Client: A phenylalanine beside a leucine in a loop stands out at this site. The target is a bacterial DUF488 domain-containing protein: MIYTIGHSSHEPDALLTLLRRHGVTAVADVRSQPYSRRFPHYSRKALKGWLQEQGIAYVFLGRELGGRSADPDHYDETGRVDYGKLAASEPFRSGIDRLRQGMAAYRIALLCAERDPLDCHRGLLIAPRLQEAGVEVGHILADGGLEPHRQTEERLLSLLGLADDLFGEPRAQRLMLAYRRRAEEAAYRKPTGGRP

My starting nanobody is: QVQLVESGGGLVQAGGSLRLSCAASGITDSIIAMGWYRQAPGKERELVAGIYTKSGITYYADSVKGRFTISRDNAKNTVYLQMNSLKPEDTAVYYCAAFVKIRTIQIYWGQGTQVTVSS

Here is the predicted structure of the unmutated complex.
Amino acid sequence: MIYTIGHSSHEPDALLTLLRRHGVTAVADVRSQPYSRRFPHYSRKALKGWLQEQGIAYVFLGRELGGRSADPDHYDETGRVDYGKLAASEPFRSGIDRLRQGMAAYRIALLCAERDPLDCHRGLLIAPRLQEAGVEVGHILADGGLEPHRQTEERLLSLLGLADDLFGEPRAQRLMLAYRRRAEEAAYRKPTGGRP
Amino acid sequence: QVQLVESGGGLVQAGGSLRLSCAASGITDSIIAMGWYRQAPGKERELVAGIYTKSGITYYADSVKGRFTISRDNAKNTVYLQMNSLKPEDTAVYYCAAFVKIRTIQIYWGQGTQVTVSS
């Protein structure tokens, strides 16, 4: 199983308690911009050092598995990143392969900022691709619970009113539409007038 | 209870257009989807188009894709069916449906409106 967690506004000790509750031994940081002005302890250098002091390995995978891209072809005409194109990219496939290999030695948690995986690429991009690769995913919740990603997918369907089959469409099609609709709201969009 | 009032049916030549409307009234807060069905003489009622109220995601039967468009005015609780490039095979009574979920899904139907497409 690959775990995920959002650092949100957690105190460092609260984050550590959550990680240890689930036996996490390595953190894979999947943030494209691995720093926080509001919470400087979650900037890459500080977080890496602190986790290592606690006996938890750290790896930065934001280039491979981040929710942004340096490639302008990975964006639509509105400047929003296309998760389908990210998932098909060589860096992304390489990042998935690294996670699968690391599972032999580590209990891995993916780290991003957002509390809810449905607000973050960890839930809308990475988790579904791990499932397609035969890897179970569990989201560590702020209360210390674990939400299996298949349960997260039921939440997504309910959020969009797609839980019931009303028009004869298979659940797989409704789920694909739900991911697409949610990504239109949550995916990174380049600022107007900015360059990729 | 939900009441559905349809309008916009009539006689039209092949290649023409019609716009159907369906206004919902009563306890409309529990409507999770609305749709259009049709029934030609001697045939079973069939789904034509549907729309989910929360997401706005639409569904179309293959026979009408690219010719018909379903839309919804949330402020008026009204769903529309824009029918373009009409064919004689589209001749039917068209029914509005509302899917209401409280505990289980209940379907409410309009009275039907006749659409006749002549050669």
């Amino acid at each position: 199983m690959i775990y995920t967690i959002g650092h949100s506004s957690h105190e460092p000790d609260a984050l550590l308690t959550l990680l240890r509750r689930h036996g996490v031994t390595a953190v894979a940081d999947v943030r494209s911009q691995p720093y926080s002005r509001r919470f400087p302890h979650y900037s890459r250098k500080a977080l890496k050092g602190w986790l290592q002091e606690q006996g938890i390995a750290y790896v930065f995978l934001g280039r491979e598995l981040g929710g942004r891209s340096a490639d302008p072809d990975h964006y639509d005409e509105t400047g929003r990143v296309d998760y389908g194109k990210l998932a098909a990219s060589e860096p992304f496939r390489s990042g998935i392969d690294r996670l699968r290999q690391g599972m032999a030695a580590y209990r891995i948690a993916l780290l991003c900022a957002e509390r809810d995986p449905l607000d973050c690429h960890r839930g809308l991009l990475i988790a579904p691709r791990l499932q397609e690769a035969g890897v179970e995913v569990g989201h560590i919740l702020a209360d210390g619970g674990l939400e299996p990603h298949r349960q997260t997918e039921e939440r997504l369907l309910s959020l969009l009113g797609l839980a019931d089959d009303l028009f004869g469409e298979p659940r797989a099609q409704r789920l694909m539409l739900a991911y697409r609709r949610r990504a239109e709201e949550a995916a990174y969009r380049k600022p107007t007038g900015g360059r990729p | 209870q939900v009441q559905l009032v349809e309008s916009g049916g009539g006689l039209v030549q092949a290649g023409g257009s019609l716009r159907l409307s369906c206004a919902a009234s009563g306890i409309t807060d529990s409507i999770i989807a609305m749709g259009w069905y049709r029934q030609a003489p001697g045939k079973e009622r069939e789904l034509v188009a549907g729309i989910y109220t929360k997401s706005g995601i639409t569904y179309y039967a293959d026979s009408v894709k690219g010719r018909f468009t379903i839309s919804r005015d949330n402020a008026k609780n009204t769903v529309y069916l824009q029918m373009n490039s009409l064919k004689p095979e589209d001749t039917a009574v068209y029914y509005c449906a509302a899917f209401v979920k409280i505990r289980t899904i209940q379907i409410y139907w309009g009275q039907g409106t006749q659409v006749t497409v002549s050669s």

Consultant: Structures and outcomes here are computed, so every change in binding is a prediction rather than a measurement. Numbering is sequential along each chain, with no antibody scheme: mutations are the nanobody's, and residues from 158 upward are the target's. Your pair is L166 and F167, flanked by acidic D164 and E169. Each round is compared with the template, the best design so far.

Client: What about I107Y, in CDR3? I107 has no steady target contact.

Consultant: It ranks worse. The tyrosine finds no partner either, and K54 loses contact with G161, but the contacts offer no clear explanation.

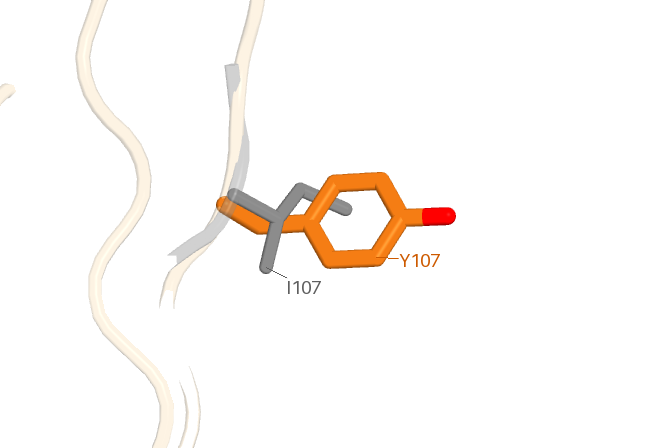
I107Y, with no target residue near enough to draw; close-ups show old side chains in gray, new ones in orange and target residues in blue. In every panel, a dashed line is a polar contact in that particular model; only those that persist from model to model count as bonds in the text.

Client: And I32Q+Y59N+K101N? I32 in CDR1 rests on L166, Y59 in CDR2 lies against F167 and E169, and K101 in CDR3 forms a salt bridge with D164.

Consultant: That is a poorer predicted binder. N59 adds a hydrogen bond to E169, but Q32 only grazes the target and N101 abandons the salt bridge. Those losses may outweigh the gain, though no single mutation can be blamed.

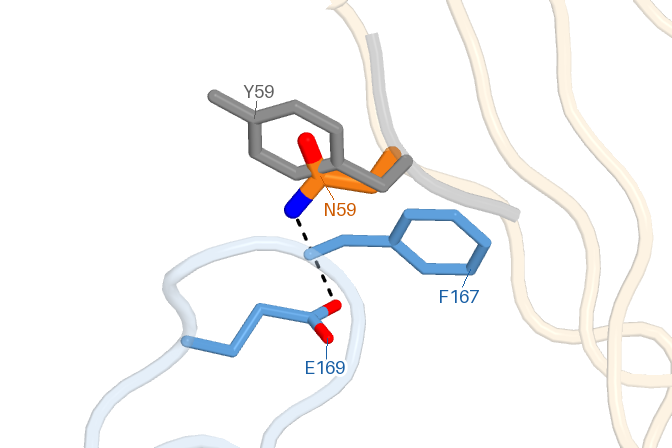
Y59N with target F167 and E169.

Client: How does S55R+F99Y fare? S55 in CDR2 hydrogen-bonds with L160 and R181, while F99 in CDR3 sits against L166 and F167.

Consultant: The modelled interface improves, and this becomes the template. R55 reaches helical E185 to form a salt bridge, despite the like charge of nearby R182. Y99 keeps the ring contacts and adds a hydrogen bond to the L166 backbone. Either or both could be responsible.

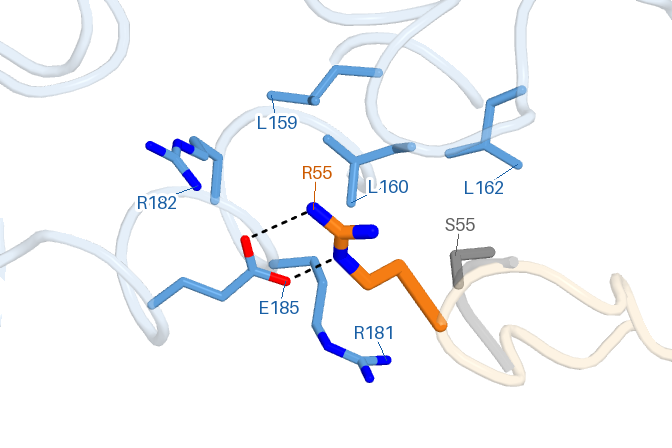
S55R with target L160, R181, R182 and E185.

Client: Now I57T? That CDR2 isoleucine touches L162 and R181.

Consultant: It ranks far worse. T57 retains only L162, and R55 loses its backbone hydrogen bond to R181. The larger, nonpolar isoleucine probably fills the space between the target's loop and helix, steadying its neighbour.

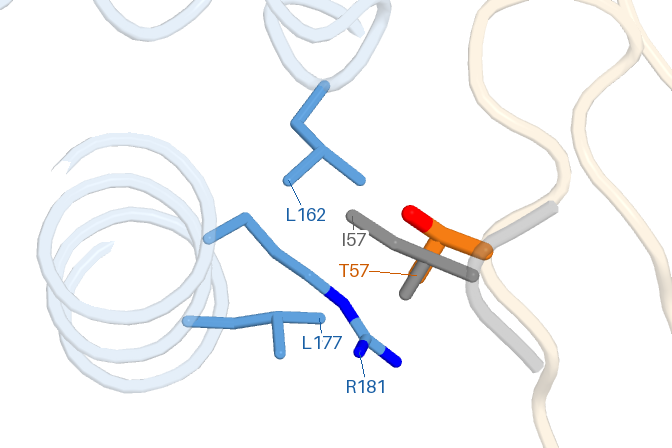
I57T with target L162, L177 and R181.

Client: What of I105P, where the CDR3 isoleucine meets D164 and L166?

Consultant: It is predicted to be harmless, with no real gain, so the template stays. Proline touches both residues too, suggesting that a compact ring suffices.

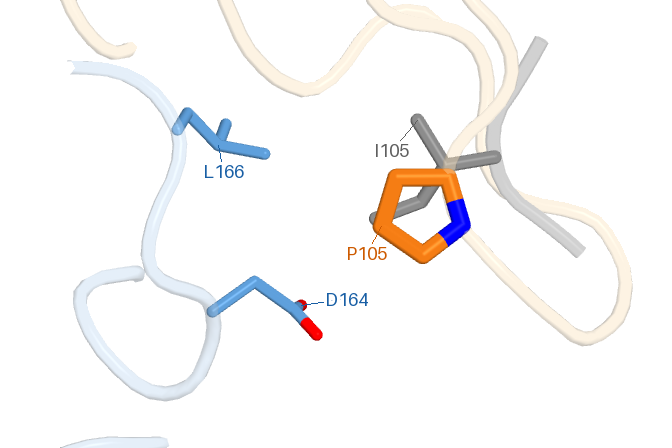
I105P with target D164 and L166.

Client: And T53I? This CDR2 threonine has no lasting partner.

Consultant: The ranking is about the same, and the threonine stays. Isoleucine also makes no steady contact, so its extra nonpolar surface presumably goes unused.

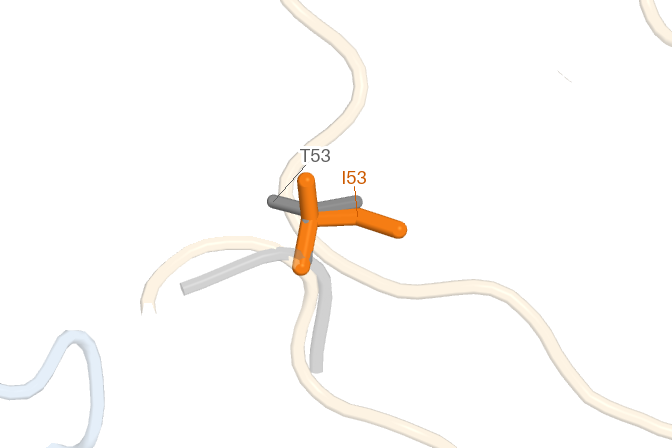
T53I, with no target residue near enough to draw.

Client: Take A33G+T104V+I105P. A33 in CDR1 touches F167, T104 in CDR3 has no steady contact, and I105 meets D164 and L166.

Consultant: This is a better predicted binder, and all three are carried forward. G33 just brushes L166, V104 finds no partner and P105 stays on D164. Elsewhere, I32 gains D164 and K54 gains L159. Since I105P alone is neutral, the benefit probably involves the other mutations, perhaps by letting the loops settle differently.

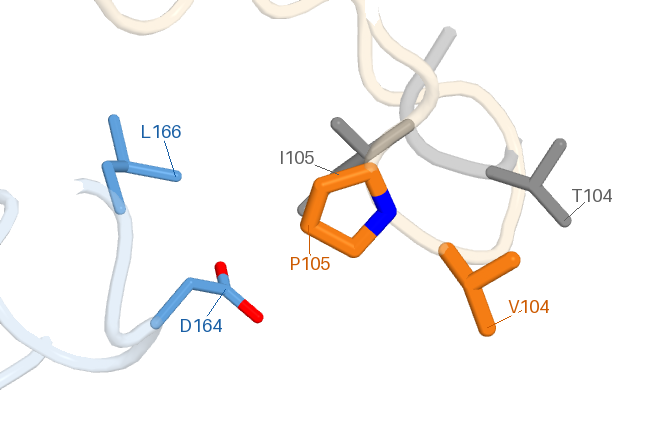
I105P and T104V with target D164 and L166.

Client: What about R55W+Y59W? R55 pairs with E185 and touches L160 and R181; Y59 lies against F167 and E169.

Consultant: The modelled interface deteriorates. W59 keeps the tyrosine's partners, while W55 hydrogen-bonds to the L159 backbone but gives up the salt bridge. That loss is a plausible cause, though this pair cannot isolate it.

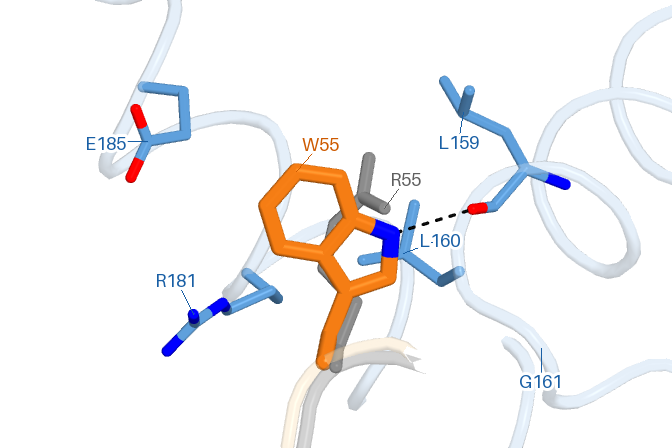
R55W with target L159, L160, R181 and E185.

Client: And G56D, at a CDR2 glycine with no steady contact?

Consultant: It is predicted to be helpful and joins the template. D56 only skims R181, while Y52 gains a hydrogen bond to the L166 backbone. A negative charge near the target's arginines may help, but the direct contact is too faint to establish that.

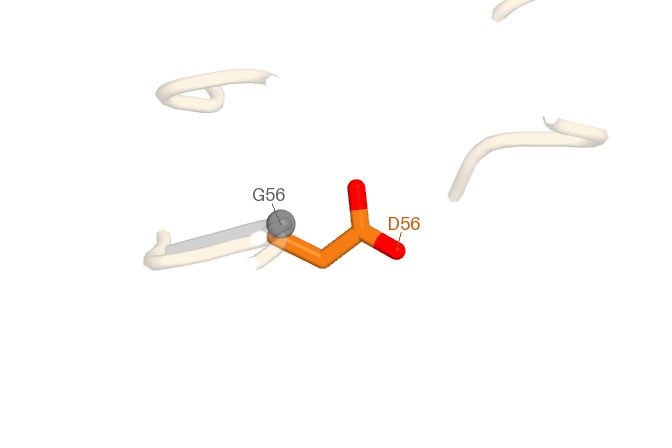
G56D, with no target residue near enough to draw.

Client: How about K101Y? The lysine lies against D164 and forms their salt bridge.

Consultant: It ranks worse. Tyrosine hardly reaches D164, and an uncharged ring presumably cannot replace the attraction between lysine and aspartate.

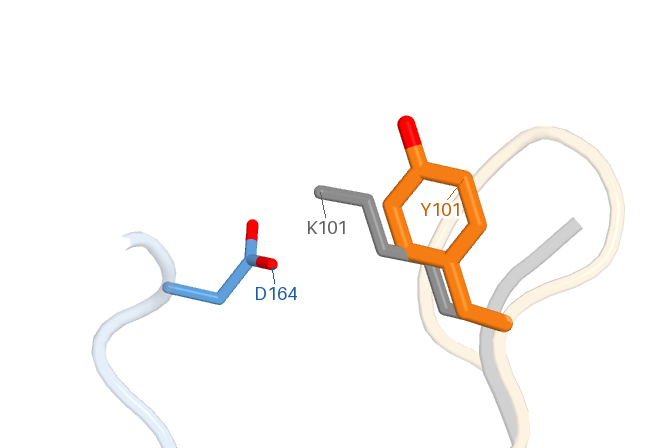
K101Y with target D164.

Client: Consider G33D+G50N+Y52T. G33 brushes L166, and G50 in CDR2 brushes F167. Y52 touches L162, L166 and F167, with hydrogen bonds to the L166 backbone and E169.

Consultant: That is a far poorer predicted binder, with no reliable placement on the target, so its contacts are unknown. Removing a central ring while crowding two glycine positions could plausibly disrupt the fit, but their shares cannot be separated.

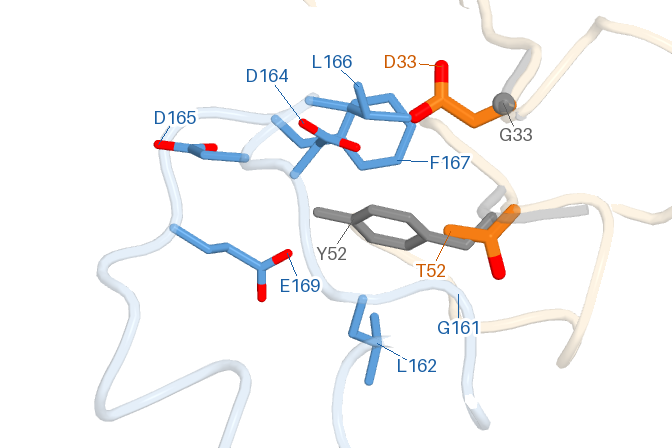
Y52T and G33D laid onto the template's pose, with target L162, D164, L166, F167 and E169.

Client: What does Y99A do? Y99 rests against L166 and F167.

Consultant: It is predicted to be harmful. Alanine keeps L166 but loses F167, and R55 no longer nestles against E185. A ring seems necessary to span both nonpolar loop residues.

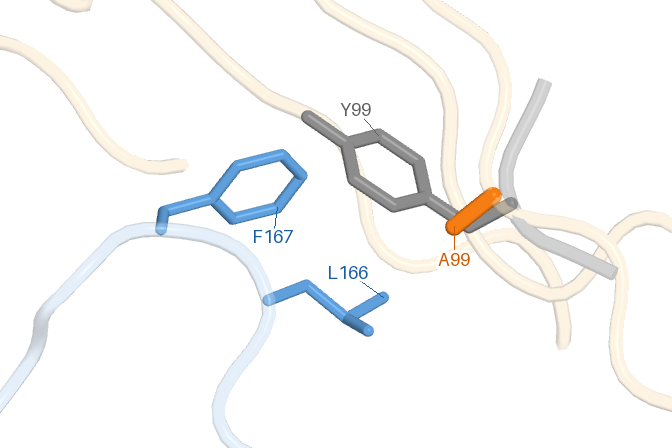
Y99A with target L166 and F167.

Client: And R55W alone? Here R55 touches L160, hydrogen-bonds to R181 through the backbone and pairs with E185.

Consultant: The variant ranks worse. W55 keeps L160 and bonds to the L159 backbone, but loses R181 and E185, while K54 slips off L159 and L160. Bulk apparently cannot substitute for the charge pair.

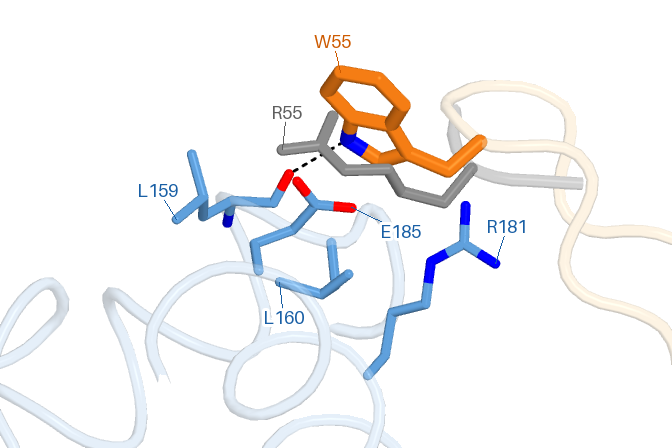
R55W with target L159, L160, R181 and E185.

Client: Then Y59E, replacing the ring against F167 and E169?

Consultant: The modelled interface holds about level, and the template keeps tyrosine. E59 loses F167 and sits near the like-charged E169. The contacts do not explain why this costs so little.

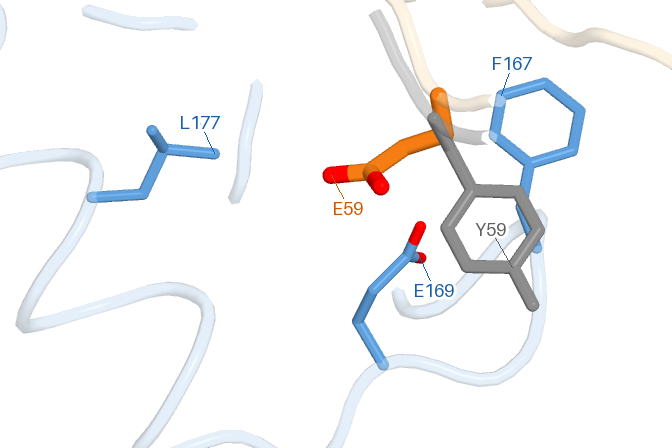
Y59E with target F167, E169 and L177.

Client: What about I32E+G33E+G50E? I32 touches D164 and L166, while the glycines graze L166 and F167.

Consultant: The modelled interface deteriorates sharply, leaving no trustworthy binding position. Three carboxylates would face a nonpolar pair flanked by acids, so crowding, charge burial and repulsion are all possible causes.

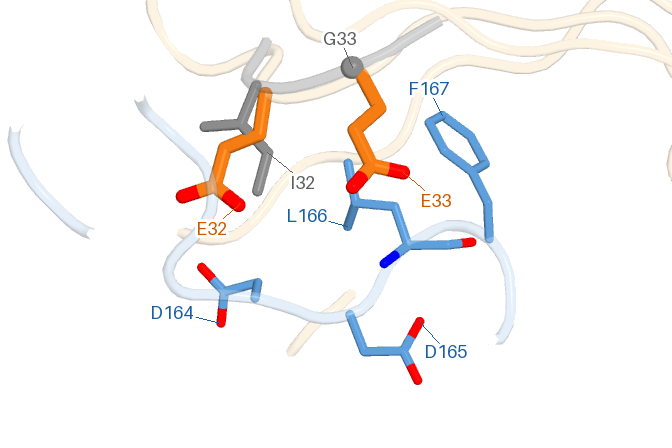
G33E and I32E laid onto the template's pose, with target D164, D165, L166 and F167.

Client: And G33S+Y59F+K101Q? G33 brushes L166, Y59 meets F167 and E169, and K101 pairs with D164.

Consultant: It ranks far worse. S33 touches F167, F59 trades F167 for L162 and L177, and Q101 scarcely meets D164. I32 and P105 also lose D164, and Y99 loses F167. The missing salt bridge fits the other K101 replacements, but the wider rearrangement cannot be assigned to one mutation.

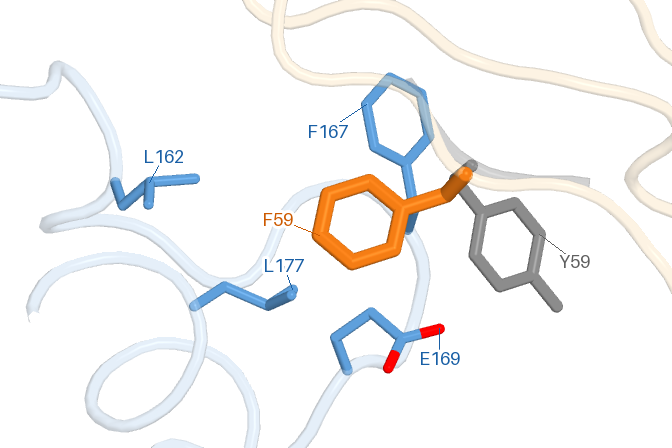
Y59F with target L162, F167, E169 and L177.

Client: Which design comes out best overall?

Consultant: The one carrying A33G+S55R+G56D+F99Y+T104V+I105P, a far better predicted binder than the start, with a confidently modelled interface: QVQLVESGGGLVQAGGSLRLSCAASGITDSIIGMGWYRQAPGKERELVAGIYTKRDITYYADSVKGRFTISRDNAKNTVYLQMNSLKPEDTAVYYCAAYVKIRVPQIYWGQGTQVTVSS

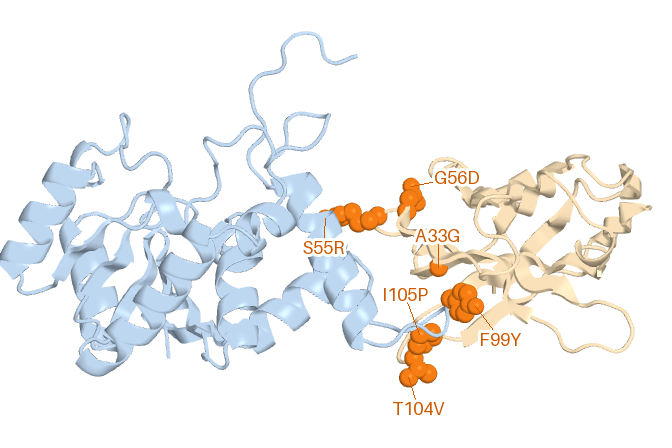
The final complex, with the target pale blue, the nanobody pale orange and side chains that differ from the start as orange spheres.

Client: So what does this target want from a binder?

Consultant: The predictions favor a nonpolar cradle for L166 and F167, built from aromatic Y52 and Y99 with I32 and framework L47. Beside it, they favor a substantial hydrophobic side chain at 57, against L162, L177 and R181. Positive charges suit the edges: K101 for D164 and R55 for E185. Aspartate is favored over glycine at 56, while 53, 59 and 105 tolerate the single replacements tried.

The predictions argue against shrinking 57 or 99, removing the charge at 101, tryptophan at 55 and tyrosine at 107. They also favor keeping 33 and 50 small and acids away from the L166–F167 pair, although that evidence comes only from combined mutations.